# Design review: a nanobody against the Aerococcus glycine cleavage H-protein

Target, the glycine cleavage H-protein from Aerococcus: MEKVYTDNGLWLTQTADKQVIIGLSKAGQEEFGDISFINYLVDQDLVAGEAFVSIEAEKAVTDILAPLSGKLVGKNEKAEGTPTDLNSDKDNLNWLVAVEPSSAFDPTTFKPEETK

Starting nanobody, numbered sequentially along the chain: QVQLVESGGGSVQAGGSLRLSCAASGKIGSMNALGWFRQAPGKEREGVAALRTSSGSTYYADSVKGRFTVSLDNAKNTVYLQMNSLKPEDTALYYCAAVKLSGVDPADPEFYDYWGQGTQVTVSA

Predicted complex (target, then binder):
């Protein structure tokens, strides 16, 4: 599935088995700069509009808001130990969470291309 | 670190069956997902079937659903692909793949870290 994007620097993709992976888009990486620390603020659930992760980076310390609601099924544990993975151009490094969404994923509510 | 080795490929007539095996050198149960991919000449590598080890849930491509079954034998450190009702369109080099992290699209080869060398399956009309 192709990626869709948020205004706050995230990409989303629906997996073939209907999970959603959420990661740090190129626009988000450019906005924050080099990332030195990541702290997950949730353990079990994402709630749309509530912060789910805090990023300490060169240009800011930012709490990032969840773009959808669902059950958290994975965190990027490797990035917790190696936060610079989040600055990579590779999806399997710059992802943040995997989610089972609470309602069917609708990519049309997100941007088809990055802006910024 | 894990090394993956596929076996069980070969030639078969349409309607026949084959069982592919993927033996792992490291503990395969430590992986989050295990997948089978295939690549026909002149085509892109495509996801065929996958298994998430923690939930036991499976994924199948629409083209193989109902005909192929992925399974894991943790004790033998081996993942299998049972392929029934084979068609000439199933002719391809079949790869076993694995990934440790949970942020994976089971159908997308770019998410997988460990790969076997592949085993050829040829299905005659």
């Amino acid at each position: 599935m192709e990626k869709v994007y948020t205004d706050n620097g995230l990409w989303l993709t629906q997996t073939a088995d209907k999970q959603v992976i959420i990661g740090l888009s190129k626009a988000g990486q450019e906005e924050f700069g080099d990332i030195s620390f990541i702290n997950y603020l949730v353990d079990q659930d994402l709630v749309a509009g509530e912060a789910f992760v805090s990023i300490e980076a060169e240009k800011a310390v930012t709490d990032i808001l969840a773009p959808l609601s669902g059950k958290l099924v994975g965190k990027n544990e490797k990035a917790e130990g190696t936060p610079t993975d989040l600055n990579s151009d590779k999806d399997n490094l710059n992802w943040l969470v995997a989610v089972e969404p609470s309602s069917a994923f609708d990519p049309t509510t997100f941007k088809p291309e990055e802006t910024k | 670190q894990v090394q993956l080795v596929e076996s069980g490929g070969g030639s078969v007539q349409a309607g026949g069956s084959l069982r592919l095996s993927c033996a792992a050198s490291g503990k395969i149960g430590s992986m989050n997902a295990l997948g089978w991919f295939r690549q026909a000449p002149g085509k892109e590598r495509e996801g065929v079937a996958a298994l998430r080890t923690s939930s036991g849930s499976t994924y199948y491509a629409d083209s193989v659903k109902g005909r192929f079954t992925v399974s894991l034998d943790n004790a033998k450190n081996t993942v299998y692909l049972q392929m029934n009702s084979l068609k000439p369109e199933d002719t391809a080099l079949y790869y076993c793949a694995a990934v440790k992290l949970s942020g994976v699209d089971p159908a997308d080869p770019e998410f997988y870290d460990y790969w076997g060398q592949g085993t050829q399956v040829t299905v005659s009309a």

All structures and binding changes described here were computed, and none was measured in the lab.

## 1. Pro106Tyr

Predicted binding to the target after Pro106Tyr was sharply reduced. In the starting design, which served as the first template, this CDR3 proline rested against Asp17 in a target loop. With tyrosine, the binder could not be placed reliably, perhaps because CDR3 needed proline's compact, rigid ring. The edit was dropped.

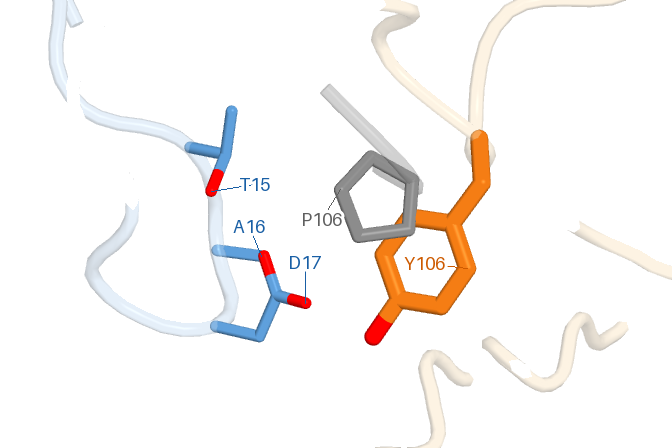
Pro106Tyr, with the old side chain in gray, the new one in orange, and target residues Thr15, Ala16 and Asp17 in blue. In every panel, a dashed line is a polar contact in that particular model; the text follows the consensus of the predictions, so the two can differ.

## 2. Asp113Val

Introduced into the template, Asp113Val was a major setback for predicted binding and was discarded. The CDR3 aspartate had only grazed the target's Asn92, yet the valine variant had no dependable binding pose. So slight a contact did not explain the loss.

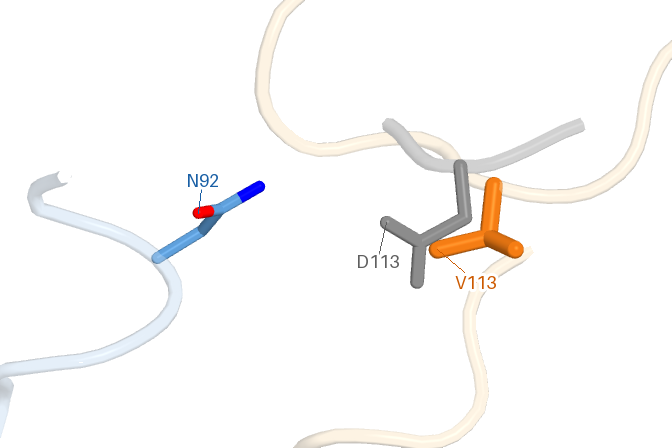
Asp113Val beside the target's Asn92.

## 3. Asp105Trp

With Asp105Trp engineered in, the binder was predicted to be a far looser partner. Asp105 in CDR3 had lain against the target's Thr15 and hydrogen-bonded to the backbone of Ala16. Tryptophan left the pose uncertain, plausibly because its large ring could neither fit there nor replace that bond. Aspartate stayed.

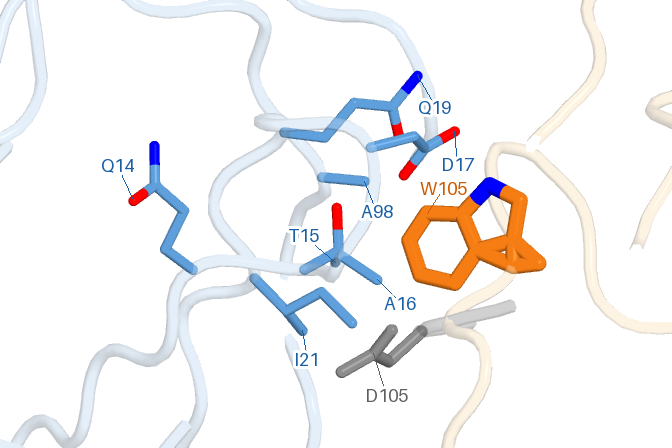
Asp105Trp laid onto the template's pose, with target residues including Thr15, Ala16 and Asp17.

## 4. Tyr59Trp

Following Tyr59Trp, the binder was predicted to bind more strongly. The CDR2 tyrosine had contacted the target's Ala16, whereas tryptophan covered both Ala16 and Asp17. Its broader ring probably buried more of this target loop. Trp59 became part of the template.

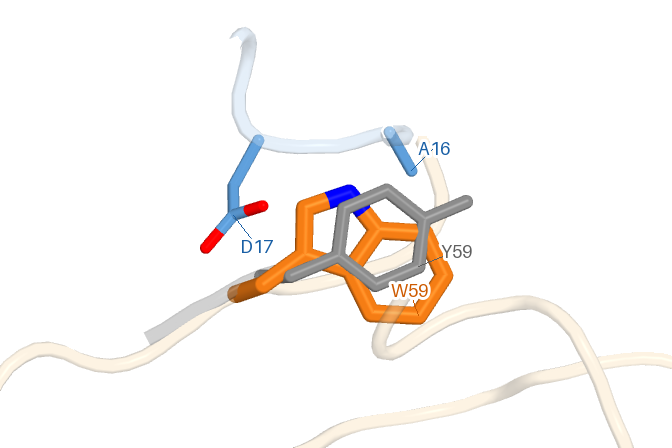
Tyr59Trp beside the target's Ala16 and Asp17.

## 5. Pro106Tyr with Trp59

Pro106Tyr was tried again, and modelled binding deteriorated steeply against the new template. Proline had still leaned on the target's Asp17, and tyrosine again gave no trustworthy pose. The added packing from Trp59 on the same target loop evidently could not compensate, and proline was kept.

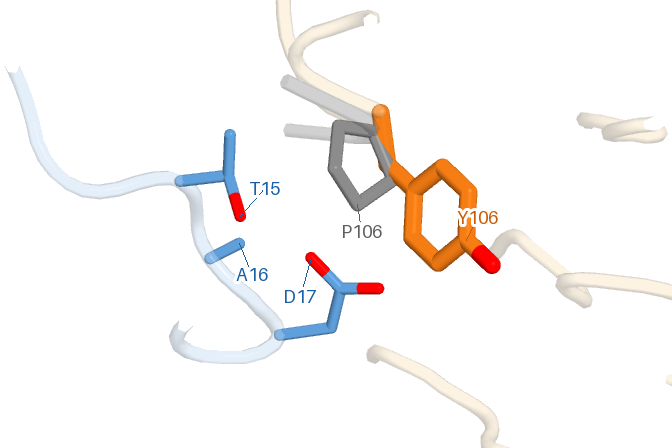
Pro106Tyr in the Trp59 template, with the target's Thr15, Ala16 and Asp17.

## 6. Arg52His

Computed binding after Arg52His was greatly reduced. Arg52 in CDR2 had formed a salt bridge with the target's Asp17 and a hydrogen bond with Gln19. Histidine, shorter and mostly uncharged at neutral pH, was unlikely to reproduce that pair, and no convincing complex emerged. The template kept arginine.

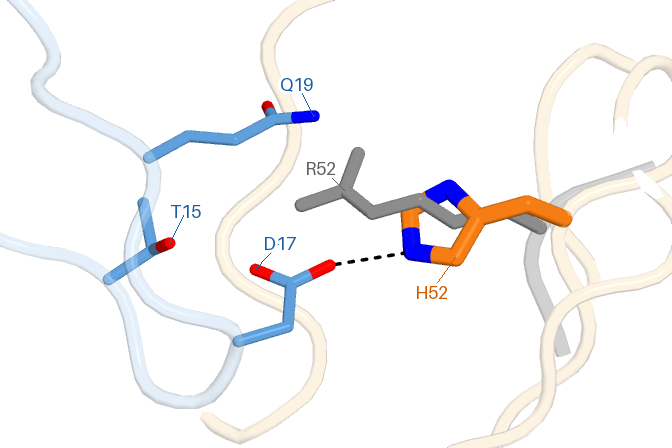
Arg52His with the target's Thr15, Asp17 and Gln19.

## 7. Ala107Leu

Placed in CDR3, Ala107Leu was a severe setback for predicted binding and was not retained. Alanine had just brushed the target's Ala16, while the leucine variant could not be positioned with confidence. There may have been too little room for a branched side chain, although the contacts alone did not establish this.

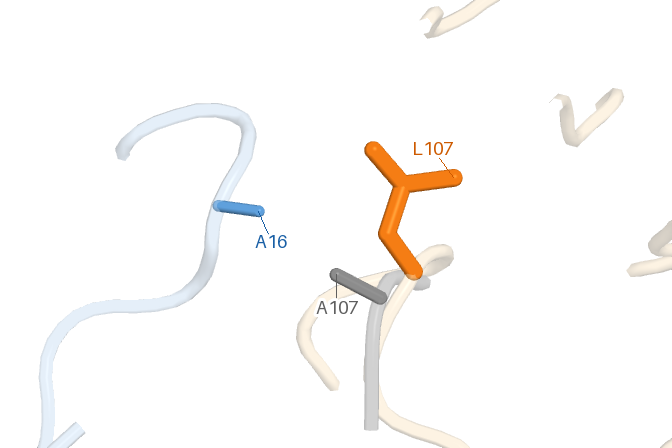
Ala107Leu superimposed on the template's pose, beside the target's Ala16.

## 8. Leu101Gln

Once Leu101Gln was built in, the target was expected to find the binder a tighter partner. The CDR3 leucine had packed against the target's Lys78 and Trp95. Glutamine gave up Lys78 but stayed against Trp95 and added a hydrogen bond to it. Elsewhere, the binder's Phe111 lost its packing with the target's Asp91 and Asn92. An amide able to both pack and bond apparently outweighed those losses, and Gln101 joined Trp59 in the template.

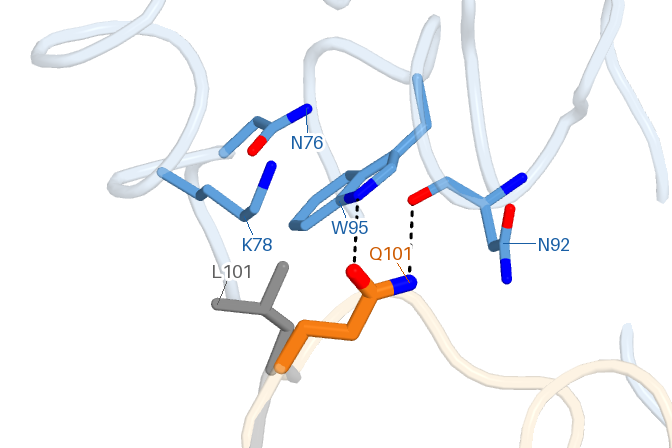
Leu101Gln among the target's Asn76, Lys78, Asn92 and Trp95.

## 9. Gly103Ile

Following Gly103Ile, predicted binding was much weaker. This CDR3 glycine had made only glancing contact with the target's Ile21, Trp95 and Ala98, and isoleucine pressed against the first two. A hydrophobic side chain looked well matched to that patch, but it may have crowded the interface or strained a backbone shape suited to glycine. The edit was set aside.

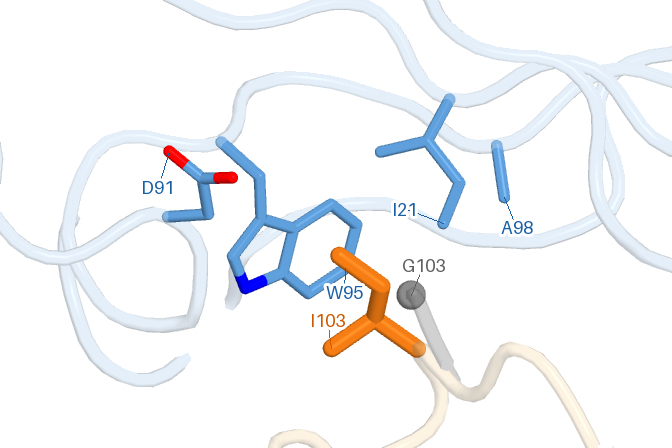
Gly103Ile with the target's Ile21, Asp91, Trp95 and Ala98.

## 10. Arg52Pro

With Arg52Pro, computed binding fell far below that of the template, and the pose became unreliable. Proline could supply neither arginine's salt bridge to the target's Asp17 nor its hydrogen bond to Gln19, and it may also have distorted CDR2. Together with the histidine result, this suggested a need for a long, positively charged side chain. Arginine remained.

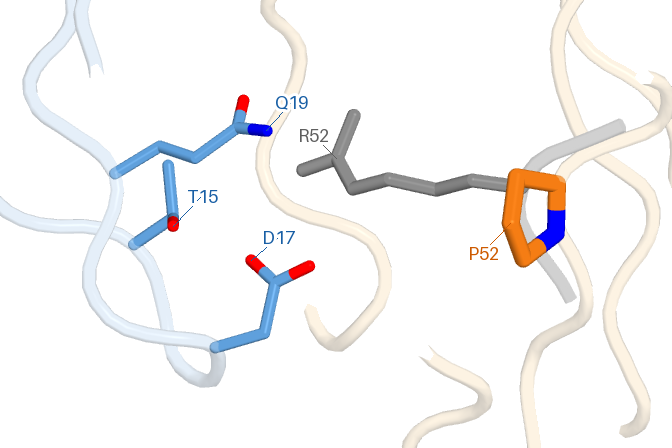
Arg52Pro laid onto the template's pose, with the target's Thr15, Asp17 and Gln19.

## 11. Asp105Lys

Predicted binding after Asp105Lys dropped heavily, and the edit was rejected. Aspartate's contacts with the target's Thr15 and the Ala16 backbone gave way to an unresolved pose. Lysine reversed the charge and, like tryptophan, was larger and had no side-chain hydrogen-bond acceptor. Both results pointed to a short acceptor as the better fit.

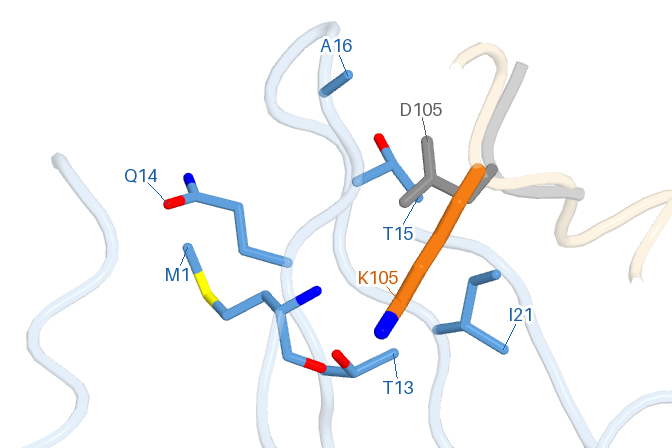
Asp105Lys overlaid on the template's pose, with target residues including Gln14, Thr15 and Ala16.

## 12. Ala107Gly

Introduced into the template, Ala107Gly was a setback for modelled binding, though a milder one than leucine had been. Glycine skimmed the target's Ala16 as alanine had, and the binder's Phe111 regained contact with the target's Asn92, so the contacts did not account for the decline. Alanine, which was kept, may have steadied the loop without adding much bulk.

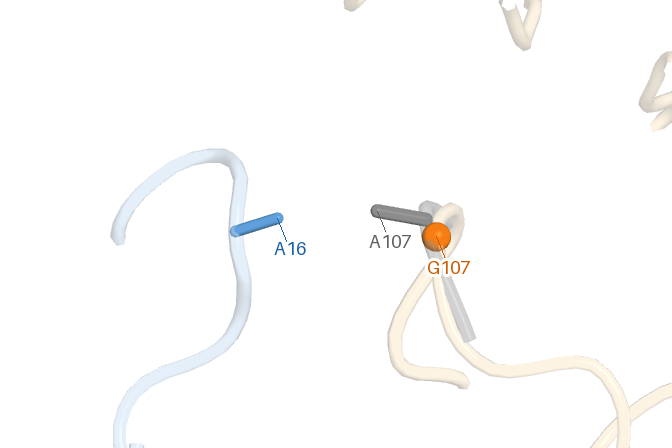
Ala107Gly beside the target's Ala16.

## 13. Phe111Trp

Engineering in Phe111Trp made the binder a far tighter predicted partner. In the template, this CDR3 phenylalanine had packed only against the target's Ile21. Tryptophan kept that contact and also reached Trp11 in a strand, the helical Asp91 and Asn92, and Trp95 in a loop. The larger ring probably filled a partly aromatic surface that phenylalanine could not span. Trp111 was carried forward with Trp59 and Gln101.

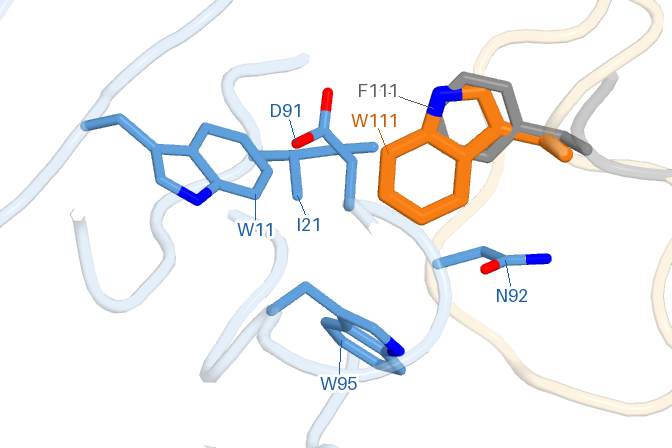
Phe111Trp among the target's Trp11, Ile21, Asp91, Asn92 and Trp95.

## 14. Gly103Tyr

Following Gly103Tyr, the binder was expected to bind much more weakly. Where glycine had hardly met the target, tyrosine lay against Thr15, Gln19, Ile21, Val73, Trp95 and Ala98 and hydrogen-bonded to Gln19.

However, the binder's Arg52 lost its own bond to Gln19, and Trp111 lost its packing against the target's Trp11 and Asp91. The binder's Glu110 also came close to the similarly charged Asp91. The ring seemed to gain its contacts by displacing more valuable ones, and glycine stayed.

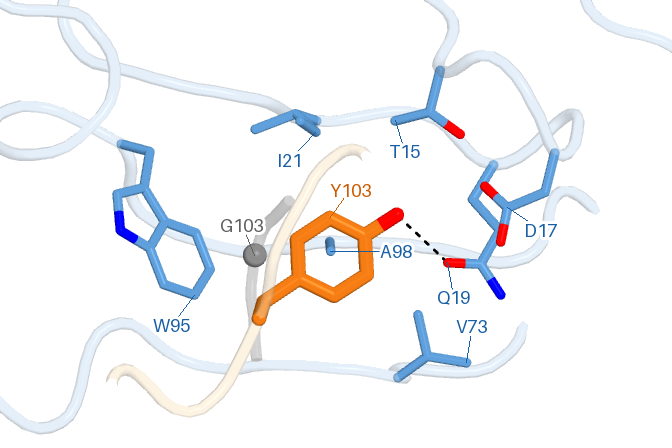
Gly103Tyr with target residues including Thr15, Gln19, Ile21, Val73, Trp95 and Ala98.

## 15. Ser102Arg

With Ser102Arg, predicted binding held roughly steady against the template. The CDR3 serine had hydrogen-bonded to the backbone of the target's Lys75, while arginine instead rested on neighboring Gly74 in the same strand. The exchange appeared about even, and the template kept serine.

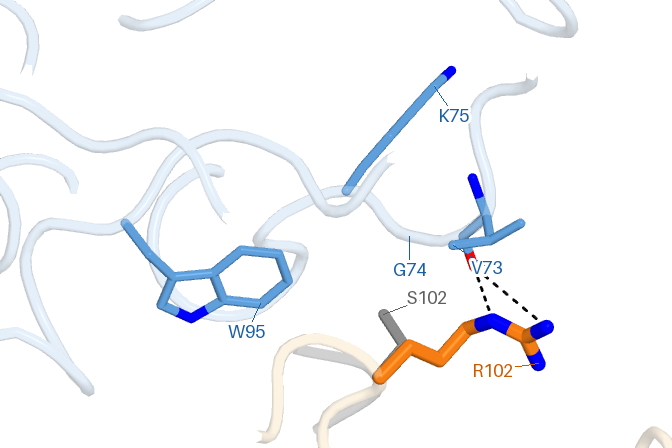
Ser102Arg with the target's Val73, Gly74, Lys75 and Trp95.

## 16. Gly103Val

Modelled binding after Gly103Val was much reduced, and the template was left unchanged. Valine replaced glycine's faint contacts with packing against the target's Ile21, Gly74, Trp95 and Ala98. Meanwhile, the binder's Gln101 lost a hydrogen bond that it made in this template to the backbone of the target's Asn92. Even a modest side chain seemed enough to shift the loop.

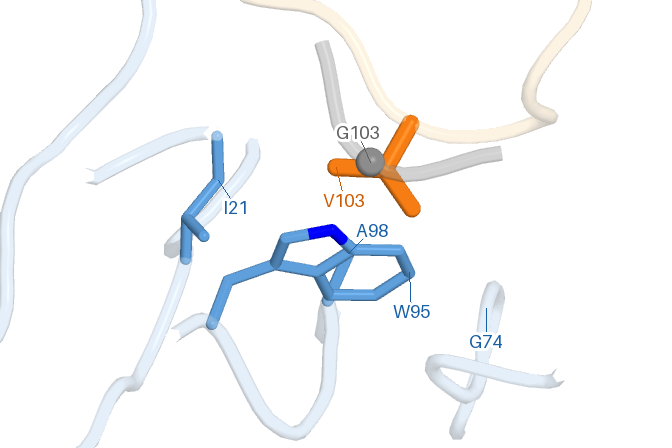
Gly103Val with the target's Ile21, Gly74, Trp95 and Ala98.

## 17. Gly103Pro

Introduced at the same position, Gly103Pro was a large setback for predicted binding and was dropped. Proline settled against the target's Ile21 and Trp95, which glycine had only brushed. However, the binder's Gln101 lost its bond to the target's Asn92 backbone, along with both its bond to Trp95 and its packing there. Proline's constrained backbone probably reshaped this part of CDR3.

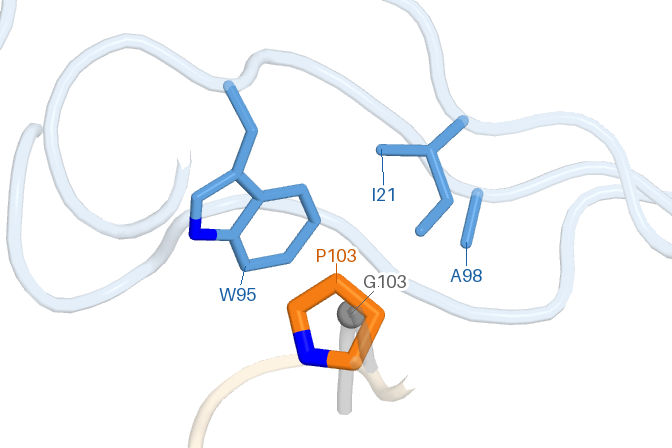
Gly103Pro with the target's Ile21, Trp95 and Ala98.

## The resulting design

The best design overall combined Tyr59Trp, Leu101Gln and Phe111Trp. It was predicted to bind far better than the starting nanobody, and its interface was modelled with confidence.

Final sequence: QVQLVESGGGSVQAGGSLRLSCAASGKIGSMNALGWFRQAPGKEREGVAALRTSSGSTWYADSVKGRFTVSLDNAKNTVYLQMNSLKPEDTALYYCAAVKQSGVDPADPEWYDYWGQGTQVTVSA

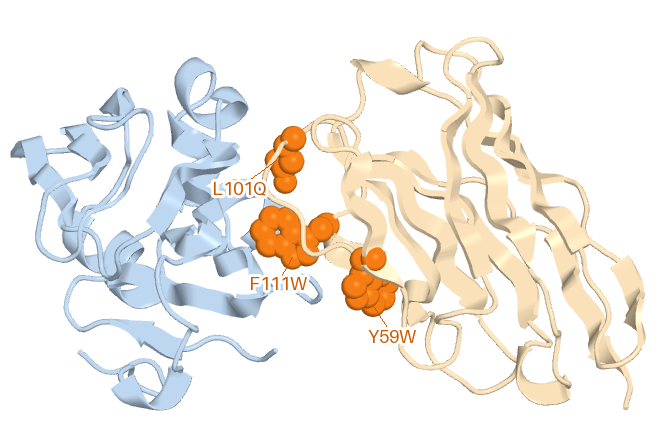
The whole final complex, with the target in pale blue, the binder in pale orange, and the side chains that differ from the start as orange spheres.

## What this target wants from a binder

The predictions favored a binder that held two areas of the target. At the first, running from Thr15 to Gln19, they preferred the binder's long, positively charged Arg52 for Asp17 and Gln19, and the broad aromatic Trp59 over Ala16 and Asp17. The short, acidic Asp105 bonded to the target's backbone, with compact Pro106 alongside it. Every replacement tried at binder positions 52, 105 and 106 left the pose unreliable.

At the second area, around the target's Trp11, Ile21, Asp91, Asn92 and Trp95, the predictions favored a large aromatic ring at binder position 111 and an amide capable of both packing and hydrogen bonding at 101. The backbone of the binder's Glu110 supplied another bond to Asn92. Binder position 102 accepted serine and arginine about equally.

The predictions argued against filling binder position 103, where isoleucine, tyrosine, valine and proline all added packing yet fared far worse than glycine. They also preferred the binder's Ala107 to leucine or glycine, and its Asp113 to valine. At all three positions, light contact with the target was a poor guide to whether a residue could safely be changed.